# Designing a minibinder against a Knr4/Smi1-like protein

A phenylalanine on a target loop, next to a glutamate, offers its ring to two helices of a 71-residue minibinder. The target is a Knr4/Smi1-like domain-containing protein. Every structure and binding effect here comes from computation, with nothing measured.

Target sequence: MAVRQVTGAWQRIETWLREHAPVSFASLQAGASREEIDRAEGELGVRVPAELKALWGLHRGVHSSVGAAFLQDNAKLMTIAEAIELHRHWREVYDDHLWDRRWIPVCTLGEHSWSSGLYLDAGTGEVWSWDEFANRQVEFESLTSYLEEMADALEVPSLAGPDKPSLVDGALAWGPGSEPA

Starting binder: SERRARIVEYFRVRAVAMDYIRRHGVNNVDLDELLDEIRREVPDQSPLSKANLRSQVEHFLWLRRYRAAHR

A model of the two together, with the target as the first chain:
């Protein structure tokens, strides 16, 4: 059920990208195999939630390219390899209080830095933010909530809040939008 | 939005701190001087961010020093 919801939400986003944002669409990587996802679960040392496995099965991440930071708030979907590397890094740097083993990085803000981003708490299913000032805050109730909010904003931008989707040279970007004249 | 405002503020503060580190070196930071510079360059921080600024910058510096030592 949760897998169907995540897959459905992502397919709405992907359809929009294919139709309107070809540069961003081109950044999508192929889906990971079941074997690759099982290996990632072993390397992370934590059970990966079914929603995240479903997302990785559709796309293992995005290429580091122009237009790849197309998620809401201009976040970039990390590759599985990047998520594992960052999880390992934070586990080495922080104690369990500041980076619990169940916190799986999913997105980074901006196109070039691990300085801040979103992680999935595998214990609660919540999506949280993190940054280099040790800020931690719940942002979405679930991965499904995150992706559905984004899909809704893409399909009905007039009902979105002040951070609207827009196109910049064929890439999807988010922020205070300019509307067509 | 509140989330976008937090993100923008984060990057503005980070930029000031990184520029300070570039000029002085991560091991030569005068914390009070850096905090004063941040307050000058980003005077419109939220009240909560202003209250937490010292501890946030202390954490940031600790992390930057860790990364410099483990390159």
């Amino acid at each position: 059920m949760a897998v169907r919801q995540v897959t459905g939400a992502w397919q709405r986003i992907e359809t929009w990208l294919r139709e309107h944002a070809p540069v961003s669409f081109a950044s999508l990587q192929a889906g990971a195999s079941r074997e690759e996802i099982d290996r990632a679960e072993g390397e992370l040392g934590v059970r990966v939630p079914a929603e995240l496995k479903a997302l990785w099965g559709l796309h293992r991440g995005v290429h580091s390219s122009v237009g790849a930071a197309f998620l809401q708030d201009n976040a970039k979907l990390m590759t599985i390899a990047e998520a594992i590397e960052l999880h390992r890094h934070w586990r080495e740097v922080y104690d369990d209080h500041l980076w619990d083993r169940r916190w799986i990085p999913v997105c980074t803000l901006g196109e070039h830095s691990w300085s801040s981003g979103l992680y999935l708490d595998a214990g609660t299913g919540e999506v949280w933010s993190w940054d280099e000032f040790a800020n931690r805050q719940v942002e979405f109730e679930s991965l499904t909530s995150y992706l559905e909010e984004m899909a809704d904003a893409l399909e009905v931008p007039s009902l979105a809040g002040p951070d609207k989707p827009s196109l910049v040279d064929g890439a999807l970007a988010w922020g205070p939008g300019s509307e067509p004249a | 939005s509140e989330r976008r405002a937090r993100i923008v503020e984060y990057f503005r503060v980070r930029a000031v701190a990184m520029d300070y580190i570039r000029r002085h070196g991560v091991n030569n930071v005068d914390l009070d001087e850096l905090l004063d510079e941040i307050r000058r360059e980003v005077p419109d921080q939220s009240p909560l961010s202003k209250a937490n600024l010292r501890s946030q910058v202390e954490h940031f510096l600790w992390l930057r020093r860790y990364r410099a030592a483990h390159r």

Each step makes substitutions in the working design, the best binder so far, and is judged against it. Residues spelled out in full are the binder's; three-letter names, such as Phe133, are the target's unless marked otherwise.

## Step 1: phenylalanine 11 to histidine, phenylalanine 60 to leucine

Phenylalanine 11, in helix 1, touches Leu109; phenylalanine 60, in helix 3, meets Glu132 and Phe133. Do these substitutions leave the target more firmly bound?

Result: No, far less firmly in the prediction, with no reliable placement. Either large nonpolar ring may be needed to cover its patch.

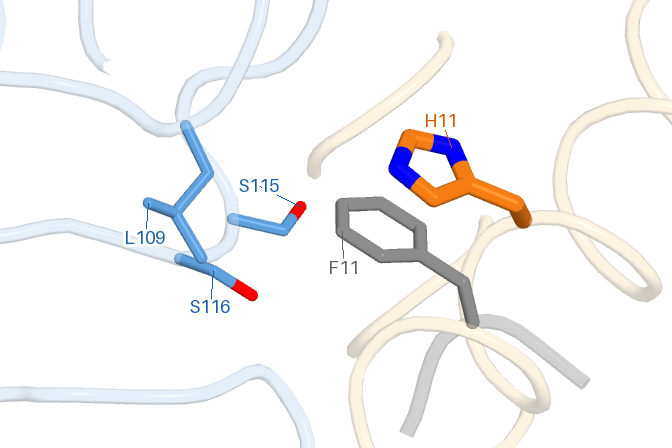
Phenylalanine 11 to histidine near Leu109, with the old side chain gray, the new orange and target residues blue. Here and below, any dashes link polar atoms that lie close in one sampled model; the text follows the consensus of the predictions, so the two can differ.

## Step 2: serine 1 to valine, glutamine 56 to leucine

Serine 1, at the binder's tip, grazes Pro162 and Asp163. Glutamine 56, in helix 3, touches Phe133 and hydrogen-bonds to Asn135. Does this pair make the binder bind better?

Result: No, predicted binding is much worse, and the arrangement is uncertain. Branched leucine might fit poorly beside Phe133, but valine could also be responsible.

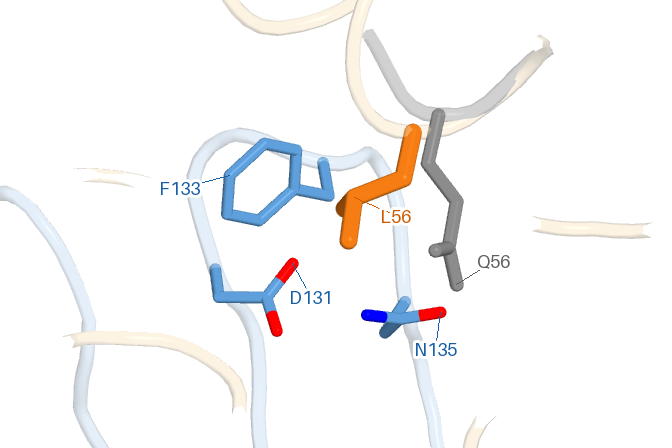
Glutamine 56 to leucine, overlaid on the earlier pose, near Phe133 and Asn135.

## Step 3: tyrosine 10 to phenylalanine

Tyrosine 10, in helix 1, lies among Ser115, Ser116, Asp131 and Phe133, hydrogen-bonding to the Ser115 backbone. Is binding diminished with phenylalanine?

Result: Yes, sharply diminished in the model, which finds no convincing pose. Only the hydroxyl is removed, so its hydrogen bond probably anchors the ring.

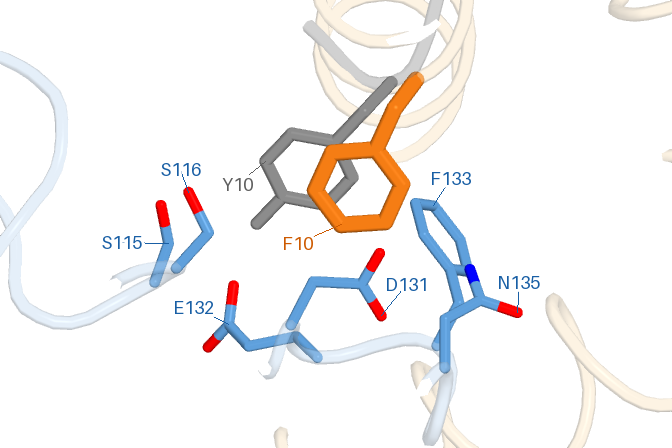
Tyrosine 10 to phenylalanine, overlaid on the earlier pose, near Ser115 and Phe133.

## Step 4: glutamine 56 to alanine, arginine 67 to glutamate

Glutamine 56 contacts Phe133 and Asn135. Arginine 67, late in helix 3, rests against Trp90 and forms a salt bridge with Glu132. Would these substitutions disrupt binding?

Result: No, they enhance predicted binding, and both enter the working design. Alanine still touches Phe133, while glutamate hydrogen-bonds to His89. The old polar links appear dispensable, though neither substitution can be credited alone.

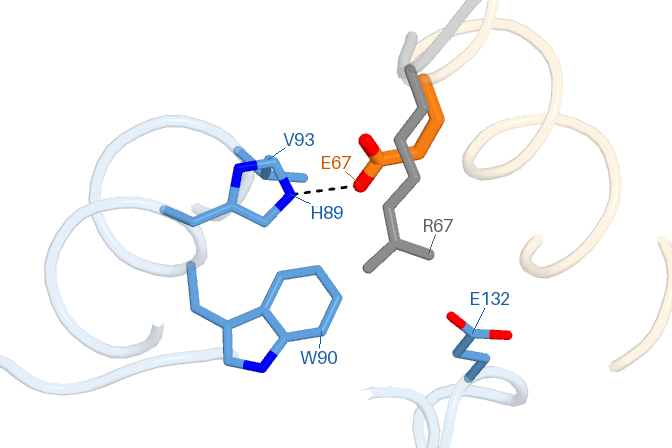
Arginine 67 to glutamate near His89, Trp90 and Glu132.

## Step 5: arginine 4 to tyrosine, arginine 64 to threonine

Arginine 4, in helix 1, pairs with Asp163, and arginine 64, in helix 3, with Glu132. Could these replacements give a tighter hold?

Result: No, a far looser hold is expected, with no dependable docking. Neutral side chains cannot form those salt bridges, a likely cost on this acidic surface.

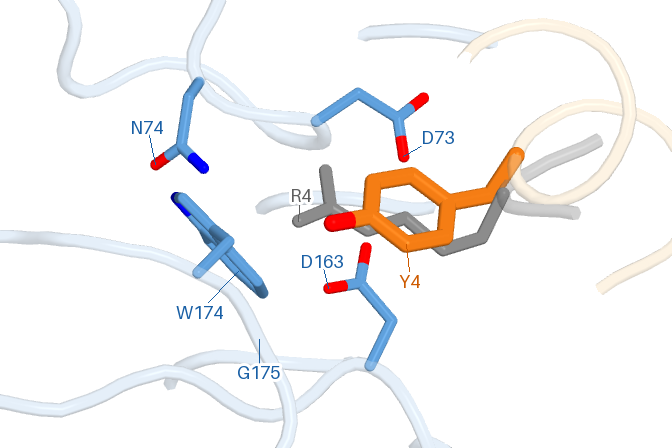
Arginine 4 to tyrosine, overlaid on the earlier pose, near Asp163.

## Step 6: arginine 4 to glutamate, arginine 6 to lysine

These helix 1 arginines form salt bridges with Asp163 and Glu139, respectively. Is the target held more firmly after both change?

Result: No, the computed grip is much weaker. Neither new residue keeps a stable contact, the binder shifts, and arginine 3 loses its bridge to Asp73. Glutamate may be repelled by Asp163, and lysine may lack the reach.

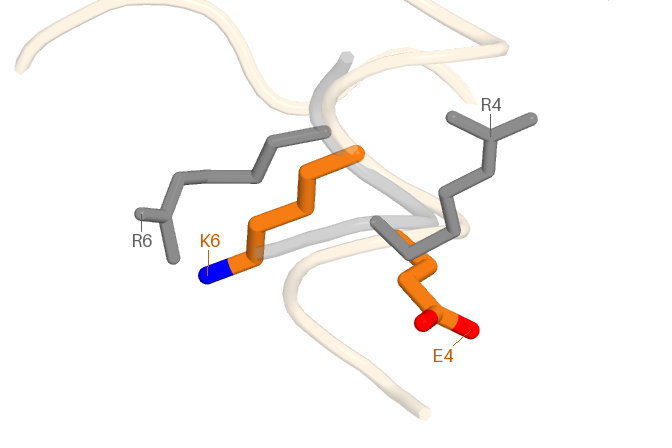
Arginine 4 to glutamate and arginine 6 to lysine, with the old binder overlaid on the new pose and no target residue close enough to draw.

## Step 7: tyrosine 10 to phenylalanine

In the current working design, tyrosine 10 hydrogen-bonds to Ser115 and touches Ser116, Asp131 and Phe133. Does phenylalanine bind better in this setting?

Result: No, predicted binding is again far worse. The ring settles against Glu132 and Phe133, the binder moves, and isoleucine 7 leaves Asp73 and Leu109. The hydroxyl seems to hold helix 1 in register.

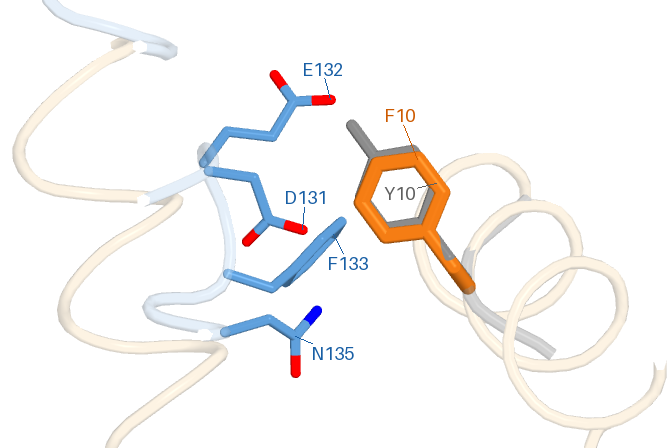
Tyrosine 10 to phenylalanine near Glu132 and Phe133, with the old binder overlaid on the new pose.

## Step 8: arginine 3 to isoleucine, phenylalanine 60 to arginine

Arginine 3, in helix 1, bridges Asp73 and Glu149 and lies against Glu139 and Phe140. Phenylalanine 60 covers Glu132 and Phe133. Is binding diminished in this variant?

Result: Yes, greatly, by prediction, and no trustworthy complex emerges. Losing either the charge among the acids or the ring beside Phe133 could explain it.

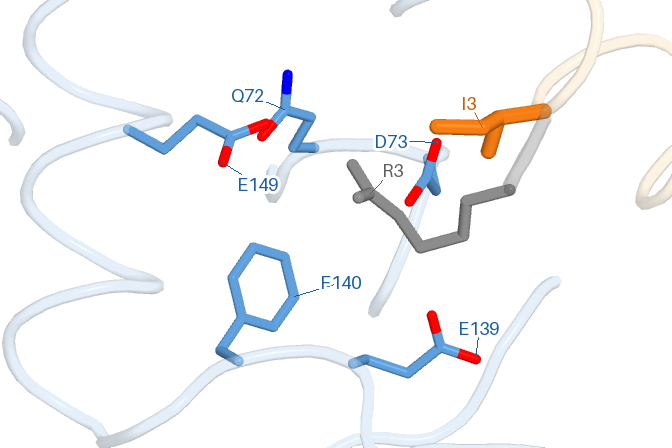
Arginine 3 to isoleucine, overlaid on the earlier pose, near Asp73 and Glu149.

## Step 9: serine 49 to methionine

Serine 49, in helix 3, has no consistent contact with the target. Would methionine disrupt binding?

Result: No, it enhances modelled binding and joins the working design. Methionine reaches Phe133, and its long, flexible, nonpolar side chain probably buries more of that ring. Tyrosine 10 also gains a hydrogen bond to the Glu132 backbone, and phenylalanine 11 meets Ser116.

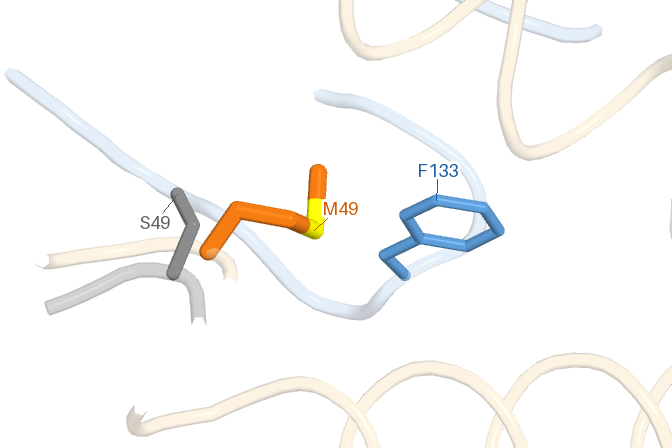
Serine 49 to methionine beside Phe133.

## Step 10: arginine 3 to phenylalanine, leucine 63 to methionine

Arginine 3 pairs with Asp73 and Glu149; leucine 63, in helix 3, touches Trp90 and Glu132. Could this variant hold the target more tightly?

Result: No, the predicted hold is far looser, with no clear binding position. An uncharged ring among acids is the likelier cause, though methionine is not tested alone.

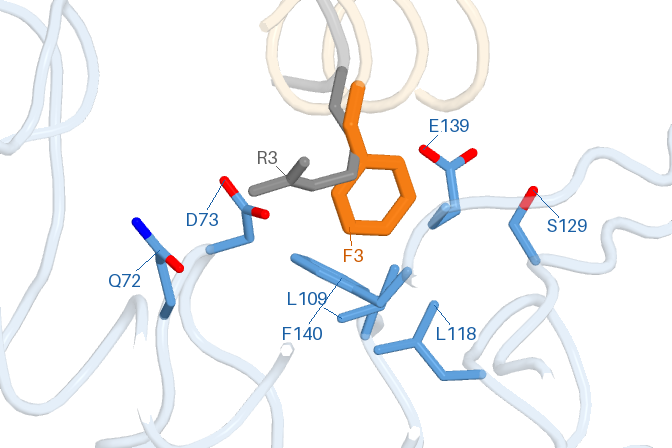
Arginine 3 to phenylalanine near Asp73, Glu139 and Phe140.

## Step 11: isoleucine 7 to arginine, histidine 59 to asparagine

Isoleucine 7, in helix 1, touches Asp73 and Leu109. Histidine 59, in helix 3, hydrogen-bonds to Tyr94 and contacts Phe133 and Ala134. Do the substitutions leave the target more firmly bound?

Result: No, much less firmly, as computed. Arginine 7 pairs with Asp73, but arginine 3 loses that partner, suggesting competition. Asparagine bonds to the Glu132 backbone while giving up Tyr94 and Phe133, which may also hurt.

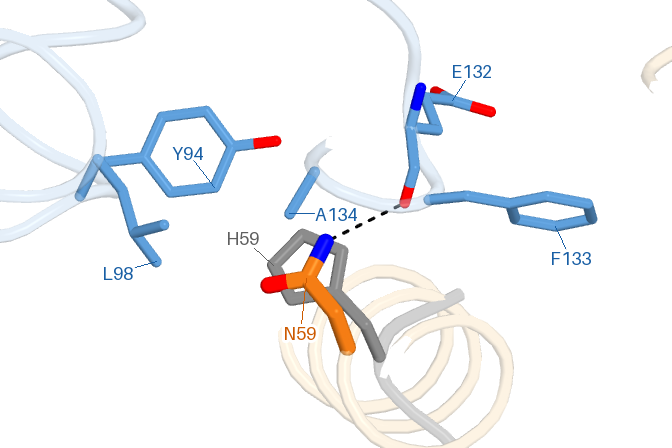
Histidine 59 to asparagine near Tyr94, Glu132 and Phe133.

## Step 12: arginine 6 to serine, phenylalanine 11 to isoleucine

Arginine 6 hydrogen-bonds to Gln137 and pairs with Glu139; phenylalanine 11 touches Leu109 and Ser116. Does this pair improve binding?

Result: No, expected binding drops steeply, and the placement is unreliable. Both replacements are smaller and may fall short of their partners.

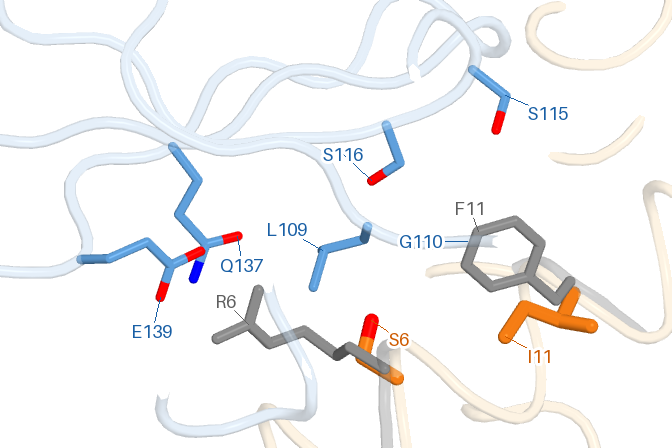
Arginine 6 to serine and phenylalanine 11 to isoleucine, overlaid on the earlier pose, near Glu139 and Leu109.

## Step 13: tyrosine 10 to arginine, phenylalanine 11 to glutamate

Tyrosine 10 bonds to the Ser115 and Glu132 backbones, while its neighbor rests on Leu109 and Ser116. Is binding diminished with charges here?

Result: Yes, heavily diminished in the prediction. Arginine hydrogen-bonds to Ser116 and touches Asp131 and Phe133 but misses both backbones. Glutamate finds no lasting partner, and methionine 49 leaves Phe133. This patch apparently prefers the aromatic pair.

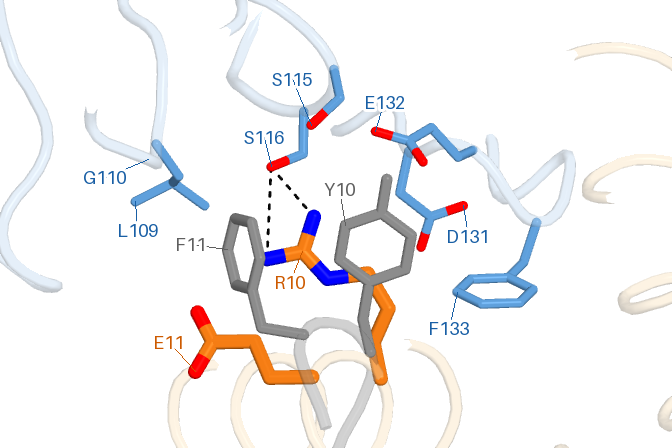
Tyrosine 10 to arginine and phenylalanine 11 to glutamate near Leu109, Ser116 and Phe133.

## Step 14: arginine 6 to histidine, valine 13 to methionine

Arginine 6 engages Gln137 and Glu139; valine 13, also in helix 1, touches Phe133. Would these substitutions disrupt binding?

Result: Yes, modelled binding is badly disrupted. Methionine keeps Phe133 and histidine keeps Gln137, but the Glu139 salt bridge disappears. That loss may matter most, although methionine's bulk could contribute.

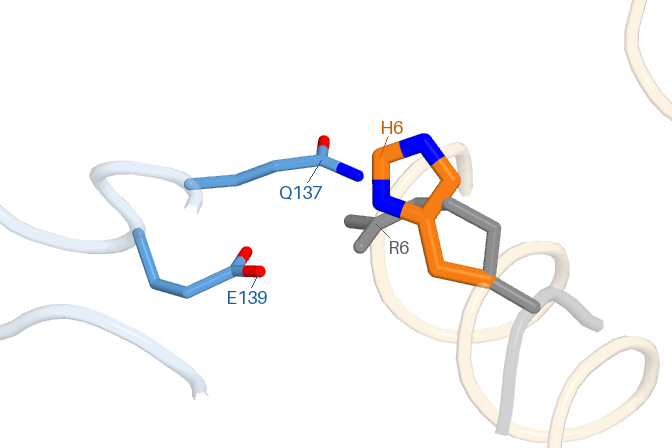
Arginine 6 to histidine near Gln137 and Glu139.

## Step 15: serine 1 to asparagine

Serine 1 only brushes Pro162 and Asp163. Could asparagine tighten the hold?

Result: No, the predicted hold stays similar, and serine is kept. Asparagine rests against Pro162, a contact probably too peripheral to matter.

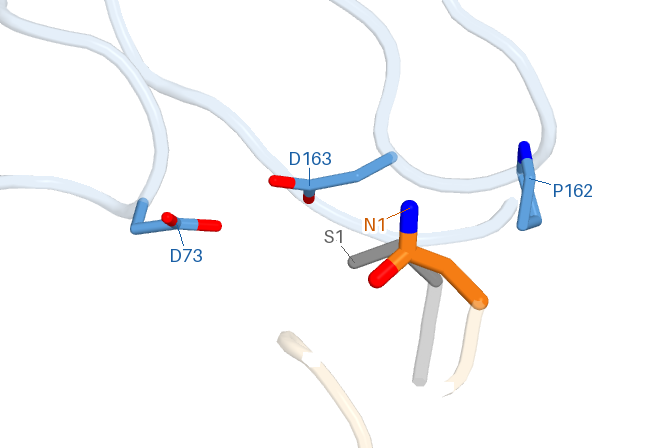
Serine 1 to asparagine near Pro162 and Asp163.

## Step 16: arginine 14 to lysine

Arginine 14, in helix 1, lies against Ser115 and Phe133 and pairs with Glu132. Does lysine leave the target more firmly bound?

Result: No, less firmly, according to the model. Lysine keeps the salt bridge and hydrogen-bonds to Ser115 but loses Phe133, while arginine 3 loses its bridge to Glu149. Arginine's broad, flat tip seems to supply packing that charge alone cannot.

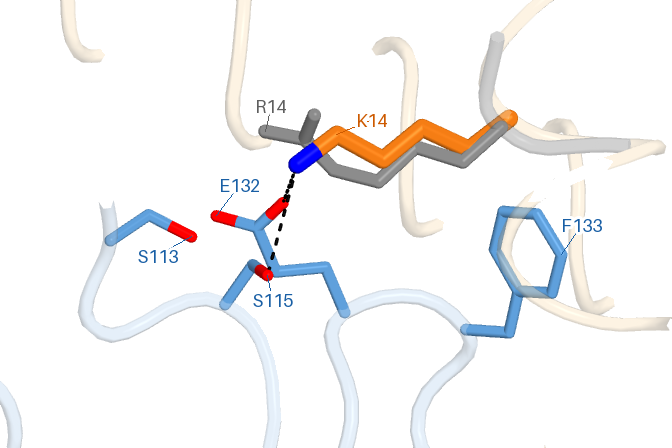
Arginine 14 to lysine near Ser115, Glu132 and Phe133.

## Step 17: tyrosine 10 to glutamate

Tyrosine 10 links the Ser115 and Glu132 backbones and sits against Asp131 and Phe133. Does glutamate bind better?

Result: No, predicted binding is far worse, without a credible pose. Glutamate lacks both ring and hydroxyl, and is probably repelled by the nearby acids.

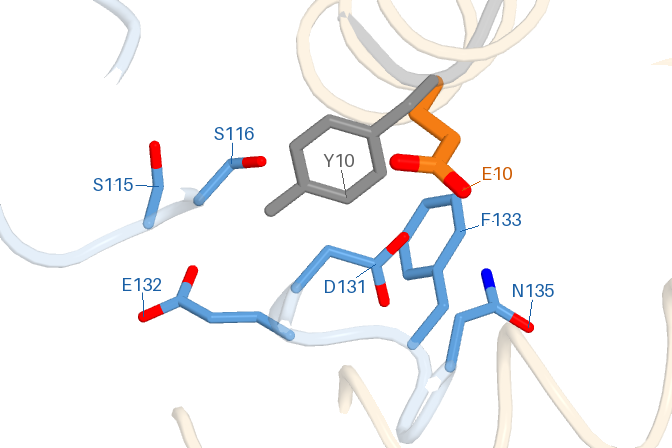
Tyrosine 10 to glutamate, overlaid on the earlier pose, near Ser115, Asp131 and Glu132.

## The final design

The best design comes from step 9 and carries serine 49 to methionine, glutamine 56 to alanine and arginine 67 to glutamate. Its interface is confidently modelled, and its predicted binding is far better than the starting binder's.

Final binder: SERRARIVEYFRVRAVAMDYIRRHGVNNVDLDELLDEIRREVPDQSPLMKANLRSAVEHFLWLRRYEAAHR

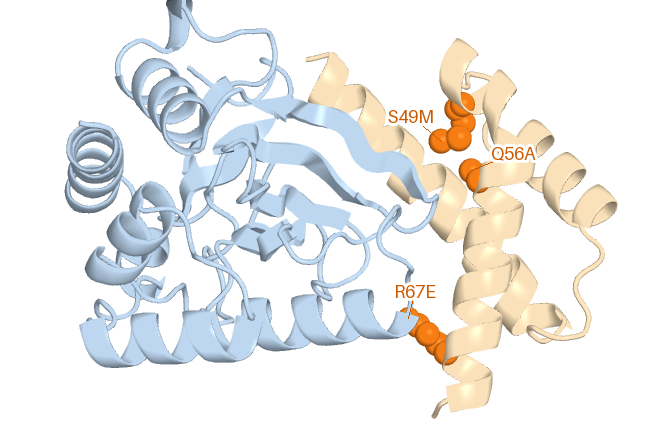
The final complex, with the target pale blue, the binder pale orange and side chains that differ from the start as orange spheres.

## What does this target want from a binder?

The predictions favor surrounding target Phe133 with binder Tyr10, Val13, Arg14, Met49, Ala56, His59 and Phe60. Single substitutions give the clearest evidence: a ring with a hydroxyl at position 10, arginine over lysine at 14, and a long nonpolar side chain at 49.

Paired substitutions suggest, less certainly, keeping binder arginines 3, 4, 6 and 64 opposite the target's acids, with Ile7 and Phe11 of the binder on target Leu109. Binder Trp62, Leu63 and Tyr66 cover the target's Trp90, Val93 and Tyr94 patch, and glutamate suits position 67 when accompanied by alanine 56.

The models argue against removing the tyrosine hydroxyl, placing acids at positions 4, 10 or 11, shrinking the interface rings, or adding a charge that competes for an existing salt bridge.